Mutating a minibinder against a nucleotidyl transferase domain protein

Our target, a polymerase nucleotidyl transferase domain-containing protein from the Bacteroidota/Chlorobiota group, is represented by this sequence: MITPQQENIIRKITHRVRPTLVGIFGSYARGEENESSDLDILIDFEMKVDLLELIGMEQELSELLGIKVDLISLRSVNRSLKPYIESDLIRII

Our starting design is a minibinder of 73 residues: MSLSKPLDFFERLARHLERFKNNGDFSEEFREDFMRAAEELAERLLKEGFDEKEVRARARYVEKLARIYFKNR

Folding the sequences together gives this model.
């Protein structure tokens, strides 16, 4: 689980690309995280954002949160796997 | 976008590719984005004067992983 402060950091940083969706999934969404767990964040947007821009944002989030962040574009996820991600999803935006 | 440690971006690219390997399929959009990003990163770092040996080694590693994970490579 993430804190309200961490949620606000995620919201503030991701807002720079005007996302249509930002959410948490995986172990952090289920409350099953441990010290080695990555924070899985799903993001989507109206305009295509370059992968290098997303990776730069991922690095900034990791530094600000002190957690290894995996920032994943919804458009990068295989269509057959979307239902599994969405079933865990906790929306921030 | 912040590129505070540009050589580390190759490692992050590799992590993105490995993250999806156990899921079976990659979207066509991700494959295209990944290949473009890897090429642009290498080209940019060479032009900016980063160590050529380091850039080439990391780019080759990422390219090798991509050949393993994309069906058409």
């Amino acid at each position: 689980m993430i804190t309200p402060q961490q949620e606000n950091i995620i919201r503030k940083i991701t807002h720079r690309v005007r996302p249509t969706l930002v959410g948490i999934f995986g172990s952090y969404a289920r409350g099953e995280e441990n010290e080695s767990s990555d924070l899985d964040i799903l993001i989507d947007f109206e305009m295509k954002v370059d992968l290098l821009e997303l990776i730069g944002m991922e690095q900034e989030l990791s530094e600000l949160l002190g957690i290894k962040v995996d920032l994943i574009s919804l458009r990068s996820v295989n269509r057959s796997l979307k239902p599994y991600i969405e079933s865990d999803l906790i929306r921030i935006i | 976008m912040s590129l505070s440690k540009p050589l580390d971006f190759f490692e992050r690219l590799a992590r993105h590719l490995e993250r999806f390997k156990n899921n079976g399929d990659f979207s066509e959009e991700f494959r295209e984005d990944f290949m473009r990003a890897a090429e642009e990163l290498a080209e940019r770092l060479l032009k900016e004067g980063f160590d050529e040996k380091e850039v080439r080694a990391r780019a080759r590693y990422v390219e090798k992983l991509a050949r393993i994970y994309f069906k058409n490579r």

Let's begin with the site. The target offers hydrophobic side chains, including Leu51, Leu52 and Ile55 on a helix, Ile72 on a strand and Val77 in a loop. Alongside them are charged and polar residues such as Asp40, Lys48, Gln59, Asp70 and Asn78.

Every structure and binding effect here is computed rather than measured, and could be mistaken. We compare each mutant with its parent, the best design so far. At the outset that is the starting design, which cannot be placed on the target with any confidence.

We start with K5S, which shortens a lysine in the binder's opening loop. What Lys5 touches is unknown. Against the parent, K5S is predicted to make a poorer binder. The mutant has no reliable placement either, so contacts offer no explanation, and Lys5 stays.

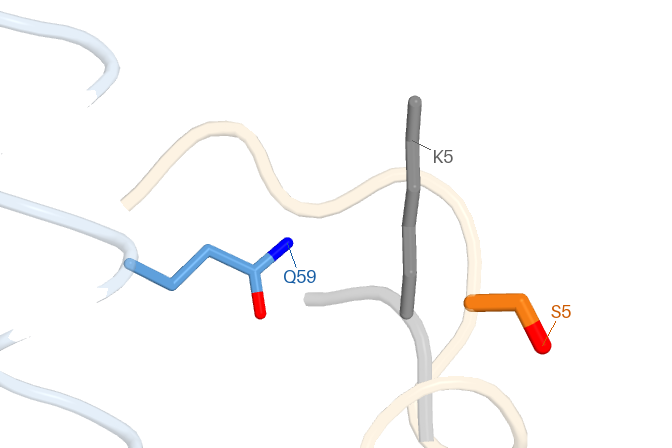
K5S near target Gln59, with the old side chain in gray, the new one in orange and the target's residues in blue. Here and below, any dashes link polar atoms that lie close in one sampled model; the text follows the consensus of the predictions, so the two can differ.

R15D reverses a charge in the binder's first helix, where Arg15 has no established partner. If we make this mutation, the binder is expected to bind worse. Its position remains uncertain, so we cannot point to a broken interaction. We keep the arginine.

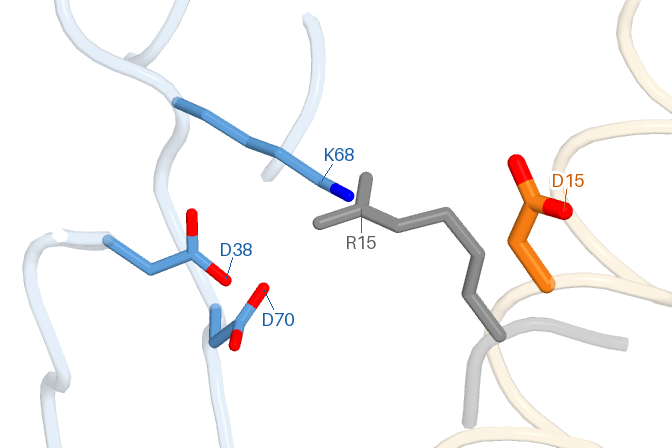
R15D with target Asp38, Lys68 and Asp70.

Over in the binder's second helix, A37L enlarges an alanine whose contacts are also unknown. It would seem that A37L leaves predicted affinity lower. Perhaps leucine needs more room than there is, but we have no trustworthy complex to check that against.

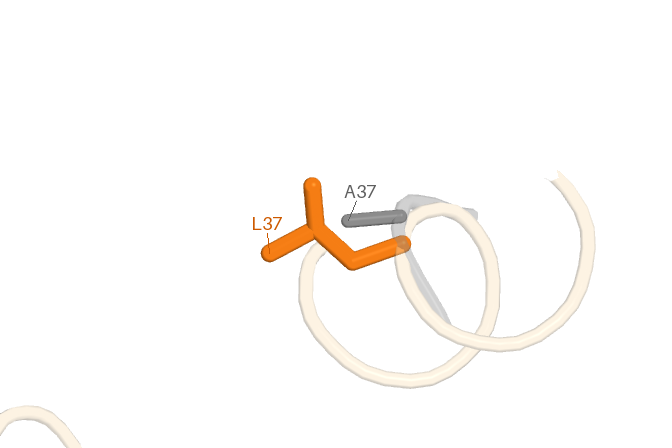
A37L, with the parent laid onto the mutant's pose and no target residue near enough to draw.

K5Y puts an aromatic ring in place of the binder's loop lysine. In the prediction, this change seems to do next to nothing. The binder still has no settled place on the target, and contacts cannot tell us why tyrosine is tolerated where serine is not. The parent stays.

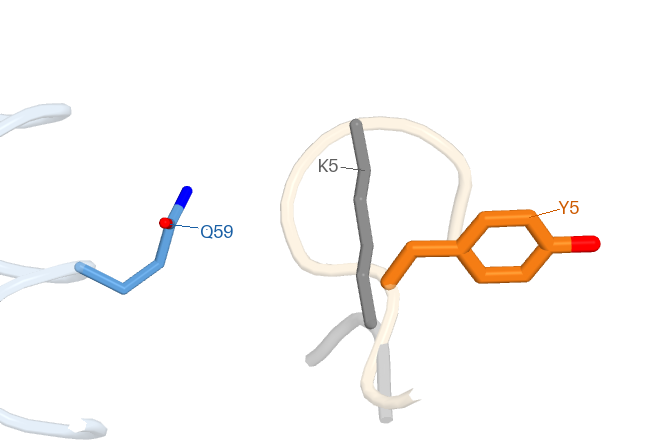
K5Y with target Gln59.

L13R/F30Y changes a hydrophobic residue in each of the binder's first two helices, neither with an assigned contact. Predicted binding after the pair is weaker. A charge in place of leucine might disturb packing, but the placement is unreliable and we cannot separate the two mutations.

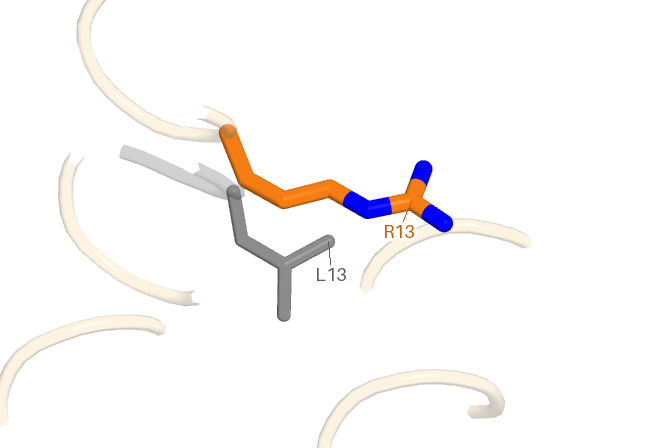
L13R from the double mutant, with the parent laid onto the new pose and no target residue within drawing range.

R15V swaps the binder's Arg15, still without a known partner, for a short, branched side chain. Against the parent, it is predicted to leave binding about unchanged, and we do not adopt it. The complex remains uncertain. Comparing valine with aspartate suggests that, at this stage, gaining a negative charge here costs more than losing a positive one.

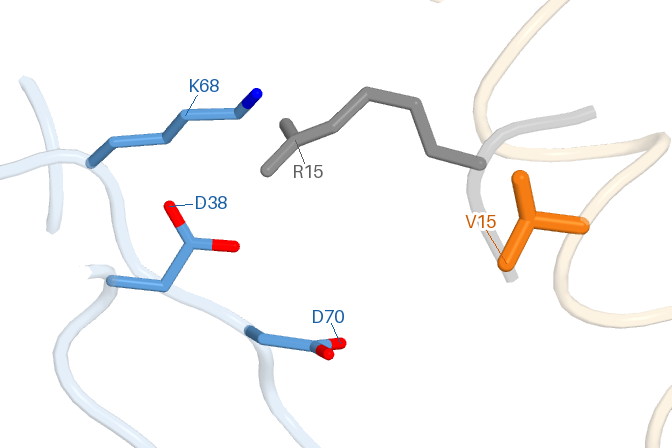
R15V with target Asp38, Lys68 and Asp70.

R12Q neutralizes the binder arginine one turn earlier, whose partners we cannot assign. Make this mutation, and the design is expected to bind worse. No dependable arrangement emerges to tell us why, and Arg12 stays.

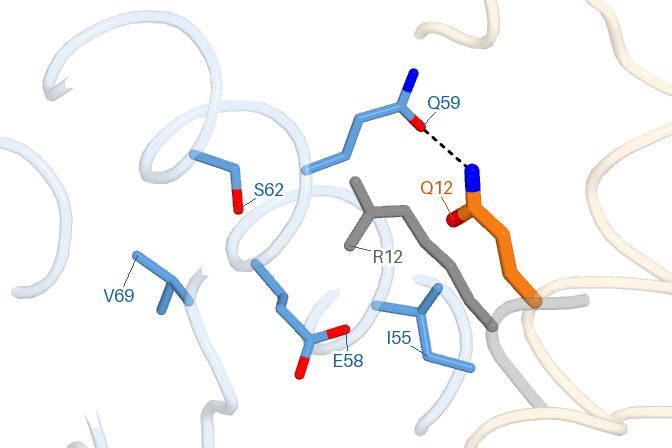
R12Q with target residues including Ile55, Glu58 and Gln59.

A37M tries a long, flexible side chain at the binder's Ala37, whose surroundings are still undefined. It would seem that computed affinity ends up lower. There are no reliable contacts to read, though leucine and methionine together hint at a size limit.

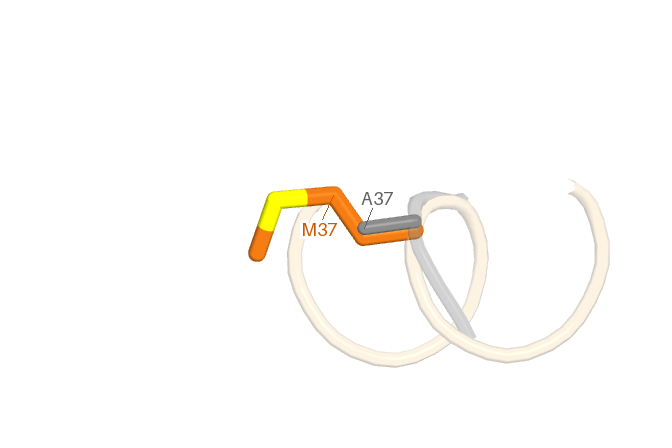
A37M, with the parent overlaid on the mutant's pose and no target residue close enough to show.

D25G removes an acidic side chain, of unknown contacts, from the loop between the binder's first two helices. The change seems to help predicted binding, and now we have a credible complex. The backbone of binder Gly25 hydrogen-bonds to the backbone of target Asn78. Glycine can adopt angles that other residues find costly, which may let the loop meet the target. This mutant becomes the parent.

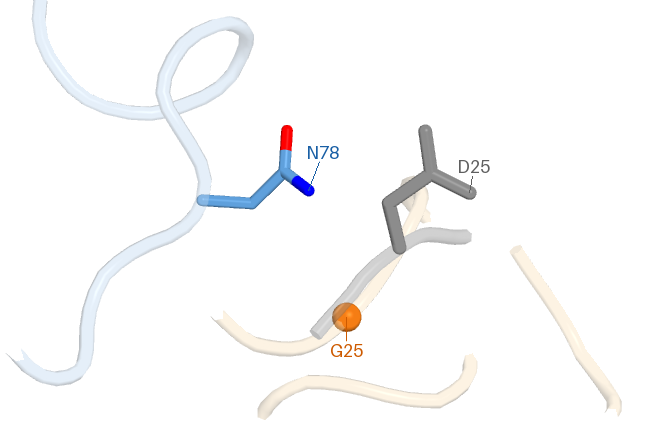
D25G with target Asn78.

F9Y/N23L alters both ends of the binder's first helix. Phe9 rests against target Ile55, Gly56 and Gln59, and Asn23 against target Leu81. Modelled binding after the pair is stronger, and we carry both forward. Binder Tyr9 keeps the packing on target Ile55 and Gly56 and hydrogen-bonds to Gln59. Binder Leu23 only grazes target Phe25 and Leu81, while binder Arg19 loses its packing against target Asp70 and Ile72. The new hydrogen bond or the more hydrophobic leucine could be responsible, but neither can take the credit alone.

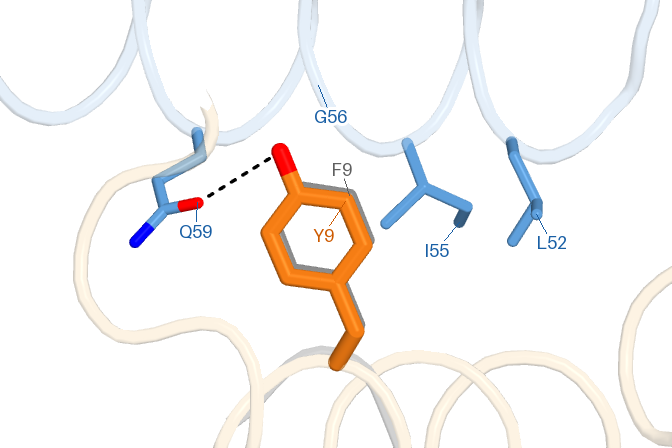
F9Y from the double mutant, with target Leu52, Ile55, Gly56 and Gln59.

S4N takes us back to the binder's opening loop, where Ser4 has a backbone hydrogen bond with target Gln59. Against the parent, S4N is predicted to give a better binder, so we keep it. Asn4 itself makes no lasting contact with the target. Elsewhere, binder Tyr9 gains packing on target Leu52, and binder Arg19 returns to target Asp70. The benefit may be indirect, with the released loop letting the helix settle differently.

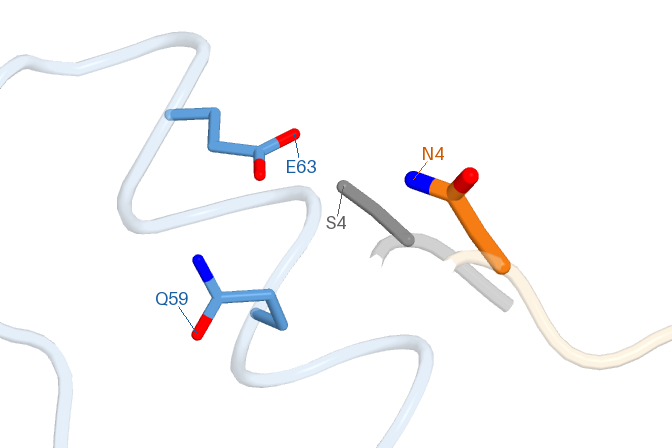
S4N with target Gln59 and Glu63.

L23Y enlarges binder Leu23, which in this parent lies against target Ile72. If we make it, the binder is expected to bind worse. Yet tyrosine packs against target Phe25, Ile72 and Leu81 and hydrogen-bonds to Asp40. The price appears elsewhere: binder His16 loses its hydrogen bond to target Glu58, and binder Phe20 loses contact with target Val77. The ring probably gains its own contacts by displacing its neighbors. We keep leucine.

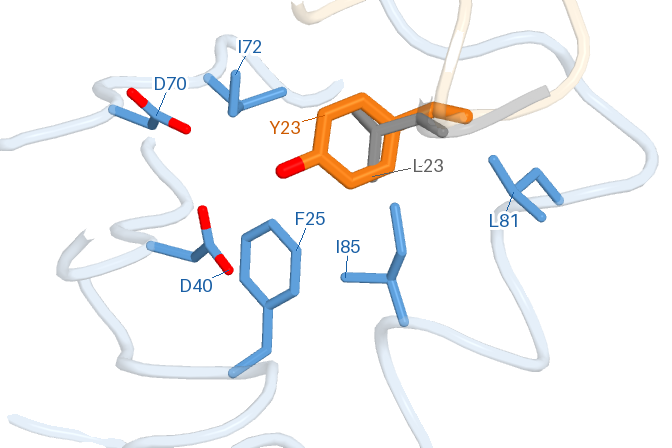
L23Y with target residues including Phe25, Asp40, Ile72 and Leu81.

L13V shortens a residue of the binder's first helix that nestles against target Leu51, Leu52 and Ile55. It would seem that this leaves predicted affinity far lower. The binder can no longer be placed reliably. Valine has less reach than leucine and is less comfortable in a helix, and either could undermine this hydrophobic contact.

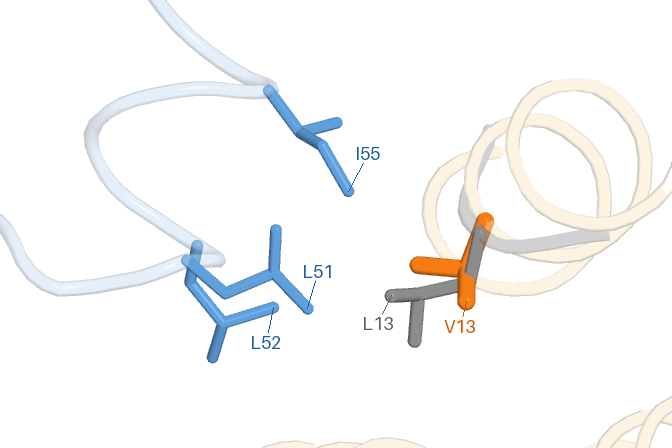
L13V laid onto the parent's pose, with target Leu51, Leu52 and Ile55.

A37M now comes up again, in a parent where we can see binder Ala37 sitting against target Leu51 and Leu52. The change seems to hurt predicted binding badly, and the complex loses its defined arrangement. Alanine probably lets the second helix approach the target leucines closely. That would fit the earlier results with both larger side chains.

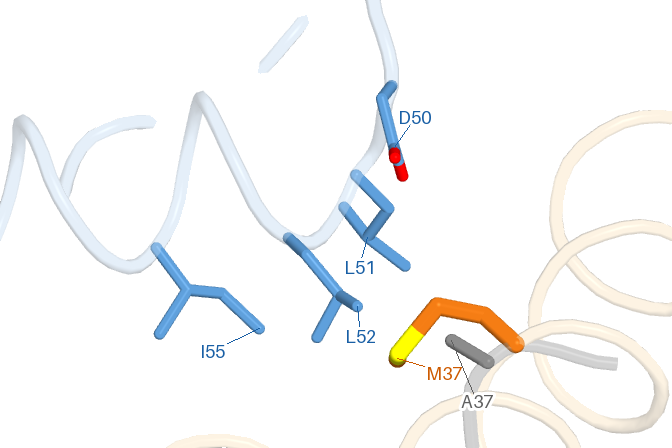
A37M with target Asp50, Leu51, Leu52 and Ile55.

E29K reverses a charge in the binder's second helix, where Glu29 forms a salt bridge with target Lys48. Computed binding after E29K is weaker. Lys29 lies against target Arg75, and the bridge is gone. Binder Asp33 also loses its bridge to target Lys48. Binder Arg36 is no longer close to that same positive charge, but the relief apparently does not repay two lost salt bridges. Glu29 stays.

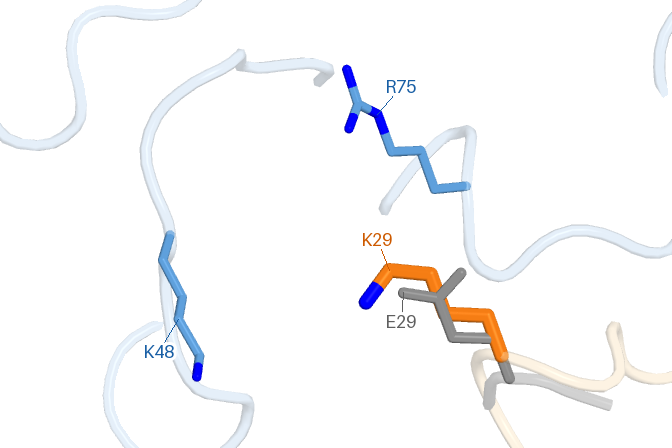
E29K with target Lys48 and Arg75.

Y9F/L13M changes two neighbors on the binder's first helix. Tyr9 touches target Leu52, Ile55 and Gly56, and binder Leu13 touches target Leu51, Leu52 and Ile55. Against the parent, the pair is predicted to make a poorer binder. Phe9 loses target Leu52, and Met13 only brushes target Leu52 and Ile55. Binder His16 shifts its packing from target Ile55 to Glu58, and binder Asn4 gains a backbone hydrogen bond with target Gln59. Looser hydrophobic packing is a likely cause, though we cannot pin it on either mutation. Neither is kept.

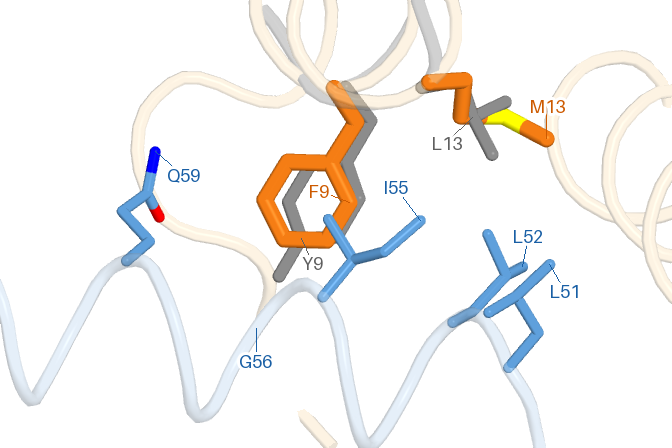
Y9F/L13M with target Leu51, Leu52, Ile55, Gly56 and Gln59.

F20I replaces a ring in the binder's first helix that contacts target Ile72, Ser76 and Val77. With this mutation, the design is expected to bind far better, and it becomes the parent. Ile20 retains only target Ser76 and Val77. But binder Arg15 now packs against target Lys68, and the backbone bond from binder Gly25 to target Asn78, which has lapsed along the way, returns. The smaller side chain may let helix and loop sit more snugly.

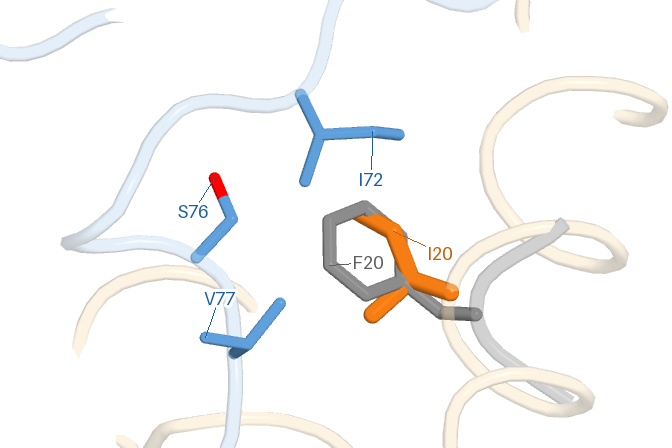
F20I with target Ile72, Ser76 and Val77.

G24E adds an acidic side chain to the binder's connecting loop, where Gly24 just skims target Leu81. It would seem that G24E leaves modelled affinity far lower. Glu24 makes the same faint contact, but binder Leu23 loses target Phe25, and binder Gly25 loses its backbone bond to target Asn78. Glycine probably matters here for the loop shape it permits, and we retain it.

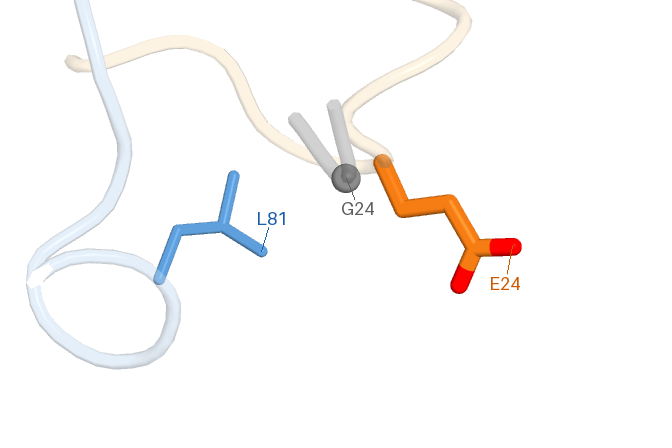
G24E with target Leu81.

Our best design overall therefore carries S4N/F9Y/F20I/N23L/D25G. It has a confidently modelled interface and is predicted to bind far better than the start. Here is its sequence: MSLNKPLDYFERLARHLERIKNLGGFSEEFREDFMRAAEELAERLLKEGFDEKEVRARARYVEKLARIYFKNR

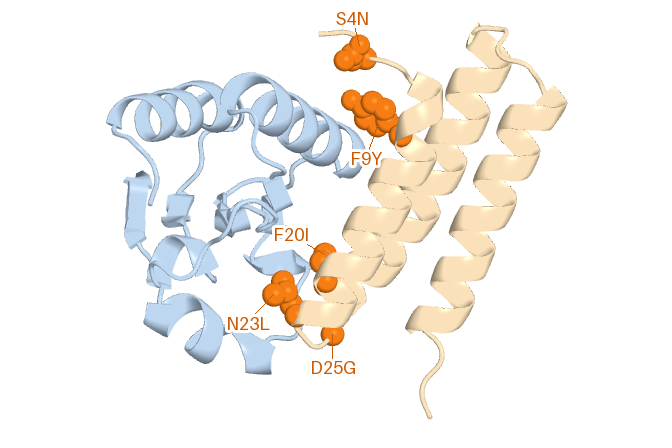
The whole final complex, with the target in pale blue, the binder in pale orange and the side chains that differ from the start as orange spheres.

So what does this target want? The predictions favor a close hydrophobic fit around target Leu51, Leu52 and Ile55, supplied by binder Tyr9, Leu13, Phe30, Phe34, Ala37 and Leu41. Size appears to matter, with leucine preferred at 13 and little alanine at 37. Further along, they favor medium aliphatic side chains over rings: binder Ile20 against target Ser76 and Val77, and binder Leu23 against target Phe25 and Ile72.

They also favor glycines at binder positions 24 and 25, in a loop where Gly25 bonds to the backbone of target Asn78 and binder Ser27 to that of target Ser76. Binder Asn4 is preferred to serine, apparently indirectly. Among the polar contacts, binder Arg15 and Arg19 pair with target Asp70, and Arg19 also with target Asp40. Binder His16 bonds to target Glu58, binder Arg12 lies along target Ile55 and Gln59, and binder Glu29 and Asp33 pair with target Lys48.

On the binder, the predictions argue against a negative charge at 15, a positive one at 29, valine at 13, extra bulk at 20, 23 or 37, and acidic side chains in place of the loop glycines. A residue that adds contacts of its own can still lower predicted binding, so always check what its neighbors lose.